Q: The target is a bacterial polymerase beta nucleotidyltransferase domain-containing protein, and the binder is an antibody Fv.

Target: MISDTEREAIIQCARKFGASRVYLFGSCTQKERGYHDIDIAVEGIPPHRFFKFYAEVMRQLNQPVDVIDLSEQNPLAQLVKERGIVIYG

Starting design: VH: EVQLVESGGGLVRPGRSLRLSCTVSGFTFSLYRMSWVRQAPGKGLEWISFIRPTALGGTKEYAASVKGRFTISRDDSKNIAYLQMNSLKTEDTAVYYCTRLQTSSFSPDSRALMAVWGQGTTVTVSS VL: DIQMTQSPSSLSASVGDRVTITCRTSQDTDYLTAWYQQKPGKAPKLLIFDDEYLMTGVPSRFSGSGSGTVFTLTISSLQPEDFAAYYCQQDDGYRFTFGQGTRLEIK

Co-folded model of the target and the binder:
Amino acid sequence: MISDTEREAIIQCARKFGASRVYLFGSCTQKERGYHDIDIAVEGIPPHRFFKFYAEVMRQLNQPVDVIDLSEQNPLAQLVKERGIVIYG
Amino acid sequence: EVQLVESGGGLVRPGRSLRLSCTVSGFTFSLYRMSWVRQAPGKGLEWISFIRPTALGGTKEYAASVKGRFTISRDDSKNIAYLQMNSLKTEDTAVYYCTRLQTSSFSPDSRALMAVWGQGTTVTVSS
Amino acid sequence: DIQMTQSPSSLSASVGDRVTITCRTSQDTDYLTAWYQQKPGKAPKLLIFDDEYLMTGVPSRFSGSGSGTVFTLTISSLQPEDFAAYYCQQDDGYRFTFGQGTRLEIK
């Protein structure tokens, strides 16, 4: 599970970029020993701002991060929403 | 941890075929666009092909240099991407890298970054 | 199709030097540039995306900038681990194009 500091940083970035919802998924959602990557999914950020958001999240976190955009309705977005934990929105 | 491991490289004669595999772990493979990039000895990087997620239609794009000869595919149940290389030429000699793409959206025309790379597998095409 | 030309093709420099690598596109595309580092025998590593943003773990001595048809990668104070090949790259959503590469060697 990610730290409170990491969670707060992600939430701050989400607010700054106007995201409507953020999910945490993958290995960092589990209580087991540590994790190497932070996987987040986000709704509400337009494509032209997405890499700026990605860059800001990476700047705030000291761990490798993957970010997936879920703004379009499709079966892939639904799969991520079913597996993820909402941390914002 | 995220890992991409290429396999299937080797020595083959011109005109023959070879299939490369990229076995992935540490991430949800079905969410990601996957790509192949090659590098001939002493040369630069050349993008070859990518394949979009199956749930988004699994559409494929190819560089002109390989179109019609190479086919990219994926098996999400096995976490493997493939590159089928037919009608091989000596100029296809290269290290072949598998990459996972970071995209800015799920749109087909989304820009993409080659954020994660495998170690590569060597293909030598010689008579 | 976009053509990308890097200059110089090779460069010798000393530790502590400031170096600049340039990538020129054949036309003004509005596309953004990524930069990759590759050490001998290793896979490339993404350093910079969207002209200027650093990937996680990339030291702040690396910077990128550019507009129009000219894009640059700058290393402000060269370190021993920076001697490598560097590639610029753009994509249009359907195809990727790399520059031909710049080899940065220790003087």

How does the antibody sit?

A: The heavy-chain CDR loops cover target Leu76 and Ile68 and form a salt bridge with Asp66. Light-chain CDR-L2 and the adjoining framework lie against the target helix carrying Phe51, Ala55 and Met58. All structures and binding changes here are computed, not measured. Numbering is sequential along each chain, and residues without a chain label are the target's.

Q: What comes of combining heavy-chain Arg100Ser and Arg111Lys with light-chain Asp50Ser?

A: Heavy-chain Arg100 makes the Asp66 salt bridge, and the other two touch Phe51. Predicted affinity falls sharply. No reliable pose emerges; losing the charge pair may matter, but no mutation is isolated.

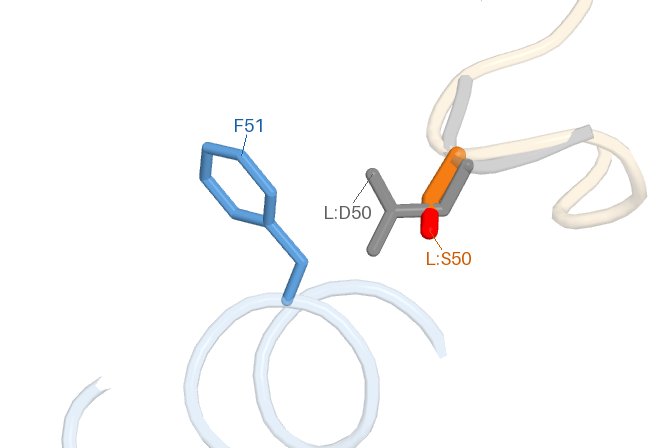
Light-chain Asp50Ser is overlaid on the earlier pose near Phe51, with the old side chain gray, the new orange and target residues blue. In every panel, a dashed line is a polar contact in that particular model; the description keeps to bonds found in a majority of the models.

Q: And heavy-chain Leu31Ile?

A: This CDR-H1 leucine lies against Phe25, Leu76 and Val80. Predicted affinity is about unchanged, so leucine stays. Isoleucine trades Val80 for Ile68, probably an even exchange of hydrophobic contacts.

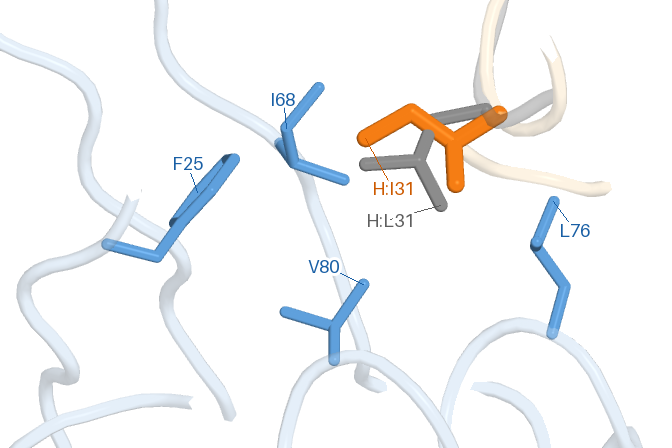
Heavy-chain Leu31Ile is shown with Phe25, Ile68, Leu76 and Val80.

Q: What about heavy-chain Gln102Phe?

A: This CDR-H3 glutamine touches Tyr54 and hydrogen-bonds to the Val67 backbone. The mutation is expected to reduce affinity. The ring reaches Phe50, Phe51, Tyr54 and Val67, but that packing apparently cannot repay the lost hydrogen bond.

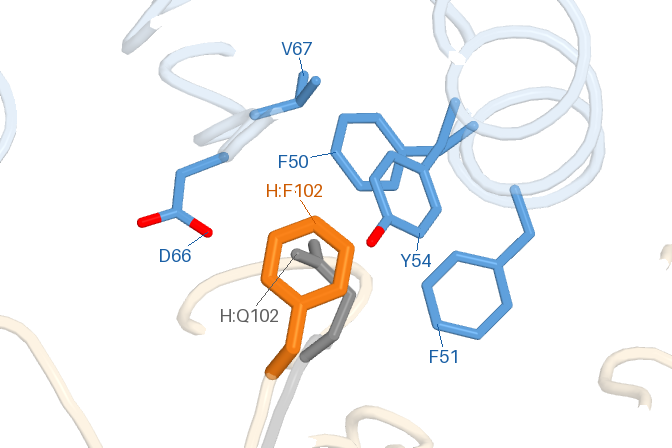
Heavy-chain Gln102Phe is shown with Phe50, Phe51, Tyr54 and Val67.

Q: How does light-chain Phe49Tyr fare?

A: This framework ring rests on Phe51, Tyr54, Ala55 and Met58. Predicted affinity falls. The new pose is uncertain, though a hydroxyl may be hard to accommodate on this largely nonpolar surface.

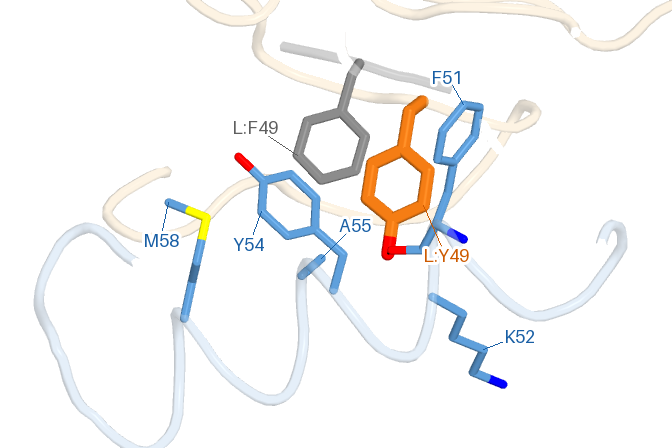
Light-chain Phe49Tyr appears with Phe51, Tyr54, Ala55 and Met58.

Q: And light-chain Thr56Phe?

A: This CDR-L2 threonine only grazes Met58, Gln63 and Pro64. Predicted affinity rises, making this the best design so far. Phenylalanine lies against Asn62, Gln63 and Pro64, probably because its larger side chain spans the gap to that loop. Heavy-chain Ser105 also gains contact with Asp69.

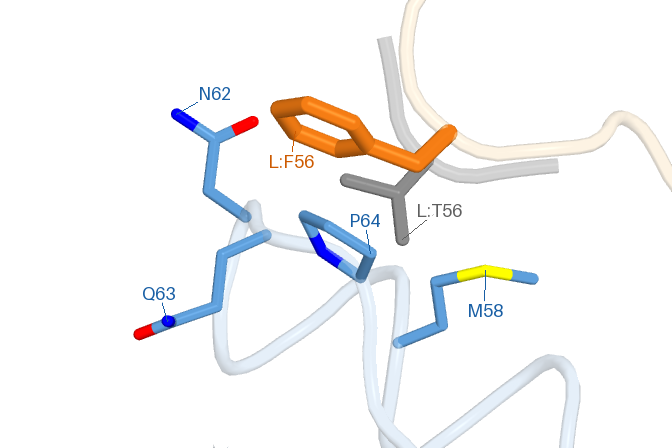
Light-chain Thr56Phe appears with Met58, Asn62, Gln63 and Pro64.

Q: What does heavy-chain Ser30Phe do?

A: This CDR-H1 serine brushes Leu76. Predicted affinity holds roughly steady, and serine is kept. The ring makes fuller contact with Leu76, which apparently adds little where other residues already cover it.

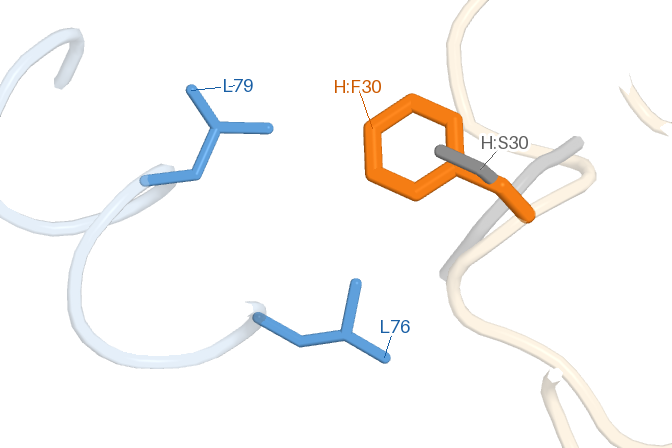
Heavy-chain Ser30Phe is drawn with Leu76 and Leu79.

Q: What about heavy-chain Leu56Phe and Leu113Trp with light-chain Tyr53His?

A: Heavy-chain Leu56 in CDR-H2 touches Asn74 and Leu76, heavy-chain Leu113 in CDR-H3 touches Phe51 and Tyr54, and light-chain Tyr53 in CDR-L2 touches Lys52 and Ala55. This step is expected to reduce affinity greatly. The antibody cannot be placed with confidence, so crowding by the larger rings is only a guess.

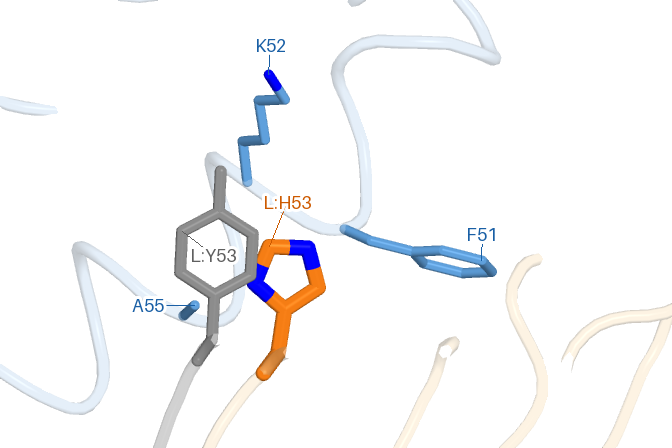
Light-chain Tyr53His is drawn with Phe51, Lys52 and Ala55.

Q: And light-chain Phe49Trp?

A: The phenylalanine still sits against Phe51, Tyr54, Ala55 and Met58. Predicted affinity falls steeply. There is no dependable pose, but tyrosine and tryptophan both add bulk and a polar group, suggesting a snug, nonpolar site.

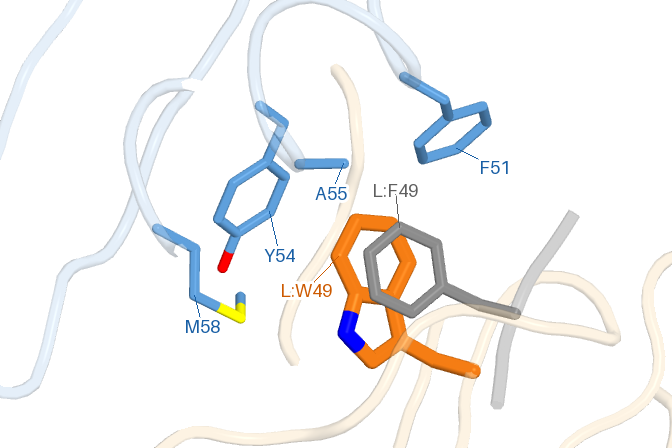
Light-chain Phe49Trp is shown with Phe51, Tyr54, Ala55 and Met58.

Q: How does heavy-chain Leu113Val fare?

A: The leucine contacts Phe51 and Tyr54. The mutation is expected to enhance affinity and is carried forward. Valine only skims Phe51, while contacts shift elsewhere. Heavy-chain Leu31 and heavy-chain Ala55 gain Pro75, the former loses Phe25 and Val80, and heavy-chain Tyr32 trades Asp66 for Ile68. A shorter side chain may let the antibody settle differently, though the local contacts do not explain the gain.

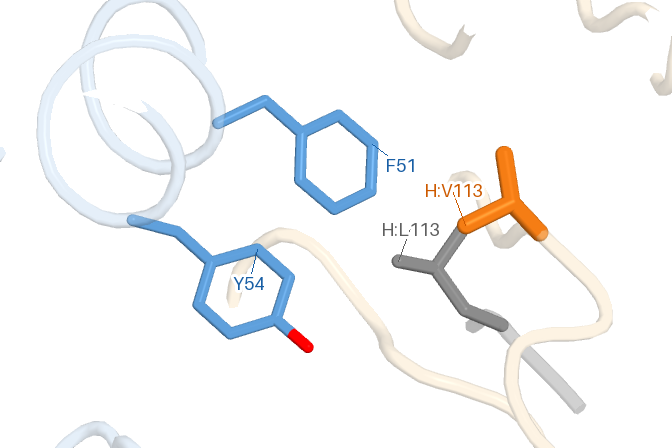
Heavy-chain Leu113Val is shown with Phe51 and Tyr54.

Q: What comes of heavy-chain Ser105Gly and Phe106Gly with light-chain Tyr53Met?

A: In CDR-H3, the serine touches Pro47, while the phenylalanine contacts Asp69, Gln73, Asn74 and Pro75 and hydrogen-bonds through its backbone to Asp69 and Ser71. The tyrosine touches Lys52 and Ala55. Predicted affinity rises, and all three mutations join the best design so far.

The backbones of heavy-chain Gly105 and Gly106 now hydrogen-bond to Asp69 and Glu72 respectively, and the methionine keeps the Ala55 contact. Among other shifts, heavy-chain Leu31 exchanges Pro75 for Phe25 and Leu79. Glycine's flexibility may help the loop fit, but no mutation can be credited alone.

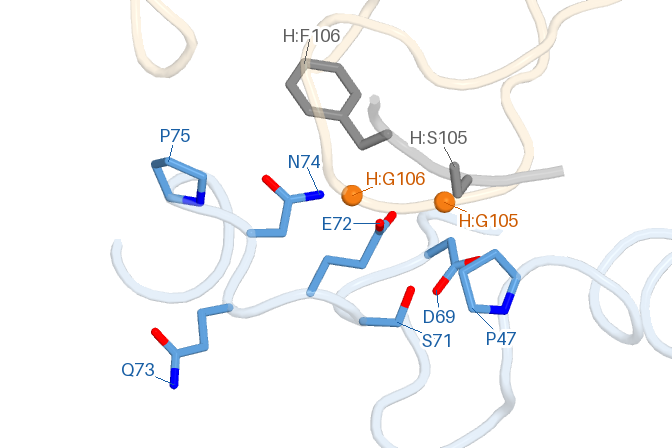
Heavy-chain Ser105Gly and Phe106Gly appear with Pro47, Asp69, Ser71, Glu72 and Pro75.

Q: And heavy-chain Thr103Tyr?

A: This CDR-H3 threonine lightly touches Phe50, Phe51 and Asp69. Predicted affinity falls sharply. Tyrosine merely grazes Phe50 and Asp69, and heavy-chain Ser104 loses its hydrogen bond to the Pro47 backbone. The added bulk may distort the loop.

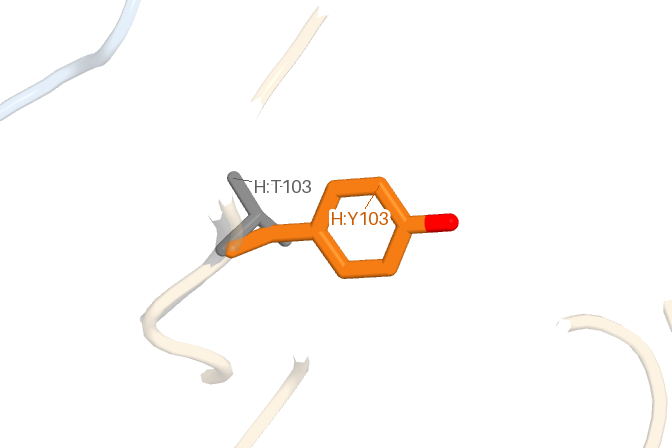
Heavy-chain Thr103Tyr appears with no target residue near enough to draw.

Q: What does heavy-chain Tyr32Phe do?

A: This CDR-H1 tyrosine leans on Ile68. Removing its hydroxyl is expected to reduce affinity. Phenylalanine keeps Ile68 and adds Asp66, so the contacts offer no clear explanation.

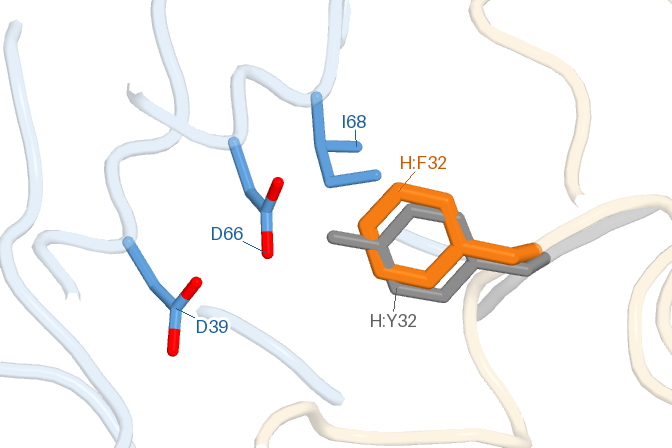
Heavy-chain Tyr32Phe is drawn with Asp39, Asp66 and Ile68.

Q: What about heavy-chain Gly106Arg and Arg111Tyr with light-chain Met53Glu?

A: The glycine backbone bonds to Glu72, the original arginine brushes Phe51, and the methionine touches Ala55. Predicted affinity falls steeply. The new arginine bonds to the Asp69 backbone and touches Asn74, while tyrosine still only brushes Phe51. Glutamate forms salt bridges with Lys52 and Arg59, and light-chain Glu52 also pairs with Lys52. These pairs may not offset the cost of stripping water from charges or losing glycine's flexibility, but the causes cannot be separated.

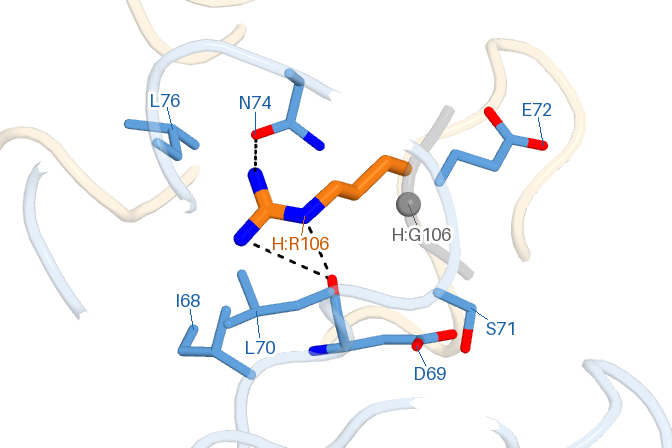
Heavy-chain Gly106Arg is drawn with Asp69, Glu72 and Asn74.

Q: How does heavy-chain Ser104Asp fare?

A: This CDR-H3 serine hydrogen-bonds to the Pro47 backbone and nestles against Phe50 and Phe51. Predicted affinity falls. Aspartate touches all three but loses the bond, probably because its carboxylate cannot donate a hydrogen. The Asp69 bond also moves from heavy-chain Gly105 to heavy-chain Gly106.

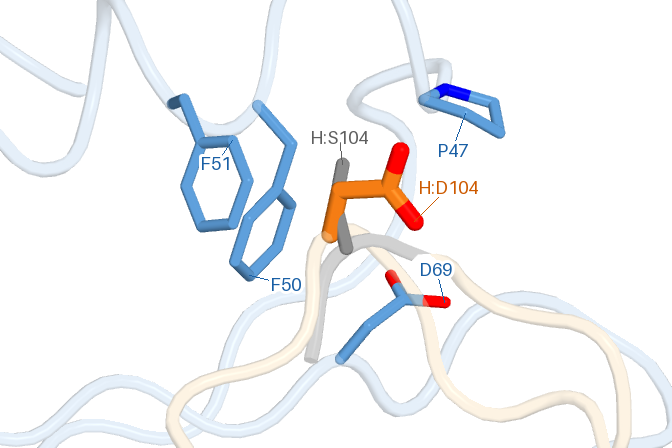
Heavy-chain Ser104Asp is shown with Pro47, Phe50 and Phe51.

Q: And heavy-chain Ser104Val?

A: It replaces the same serine, bonded to Pro47 beside Phe50 and Phe51. The mutation is expected to reduce affinity greatly. Valine touches those residues without the bond, and heavy-chain Pro53 and Leu56 both lose target Leu76. Both substitutions suggest that a small hydrogen-bond donor belongs here.

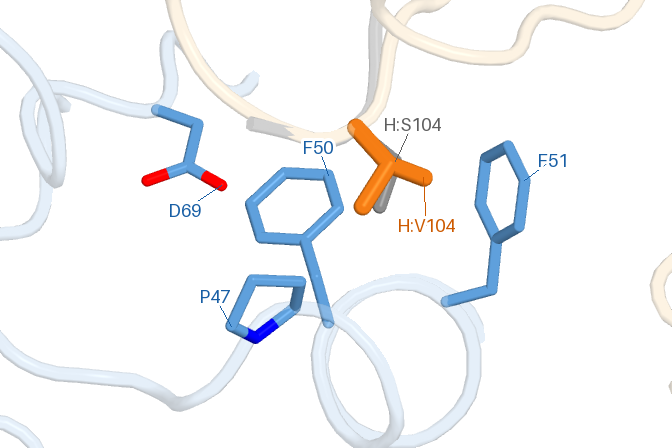
Heavy-chain Ser104Val is shown with Pro47, Phe50 and Phe51.

Q: What comes of heavy-chain Thr28Phe and Ser107Asp with light-chain Phe56Leu?

A: The CDR-H1 threonine grazes Phe25 and Arg83, the CDR-H3 serine skims Glu72, and light-chain Phe56 covers Met58, Asn62, Gln63 and Pro64. Predicted affinity falls. The new ring meets Phe25, Gly26 and Arg83, aspartate finds no lasting contact, and leucine keeps its predecessor's partners. Heavy-chain Ser104 and Gly106 lose their bonds to Pro47 and Glu72, which may explain the fall without showing which mutation causes it.

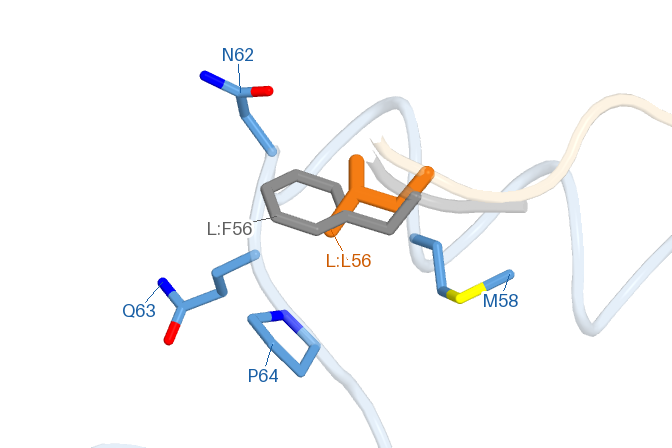
Light-chain Phe56Leu appears with Met58, Asn62, Gln63 and Pro64.

Q: Which design is best overall?

A: The one carrying heavy-chain Ser105Gly, Phe106Gly and Leu113Val with light-chain Tyr53Met and Thr56Phe. Its predicted affinity is far above the starting design's, and its interface is modelled with confidence.

Sequence: VH: EVQLVESGGGLVRPGRSLRLSCTVSGFTFSLYRMSWVRQAPGKGLEWISFIRPTALGGTKEYAASVKGRFTISRDDSKNIAYLQMNSLKTEDTAVYYCTRLQTSGGSPDSRAVMAVWGQGTTVTVSS VL: DIQMTQSPSSLSASVGDRVTITCRTSQDTDYLTAWYQQKPGKAPKLLIFDDEMLMFGVPSRFSGSGSGTVFTLTISSLQPEDFAAYYCQQDDGYRFTFGQGTRLEIK

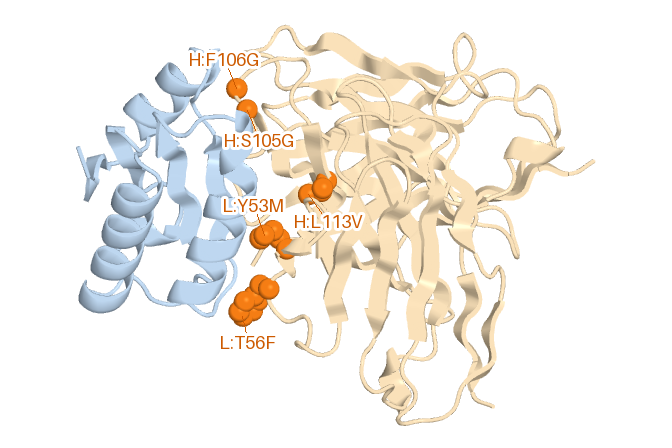
The whole complex shows the target in pale blue, the antibody in pale orange and the changed side chains as orange spheres.

Q: What does this target want from a binder?

A: The predictions favor hydrophobic cover on two surfaces. Heavy-chain Leu31, Pro53 and Leu56 gather around target Leu76. Light-chain Phe49 fits the Phe51 helix, and light-chain Phe56 extends that cover to the Pro64 loop. At heavy-chain position 113, valine is preferred to leucine.

They also favor precise polar contacts from CDR-H3: heavy-chain Arg100 paired with Asp66, heavy-chain Gln102 and Ser104 bonded to the target backbone, and heavy-chain Gly105 and Gly106 offering their own backbones to Asp69 and Glu72. Support for the arginine and glycines comes only from combined mutations.

The predictions argue against larger rings at light-chain position 49, bulk at heavy-chain position 103, removing the heavy-chain Tyr32 hydroxyl, and giving up the loop's hydrogen bonds for extra packing or charge.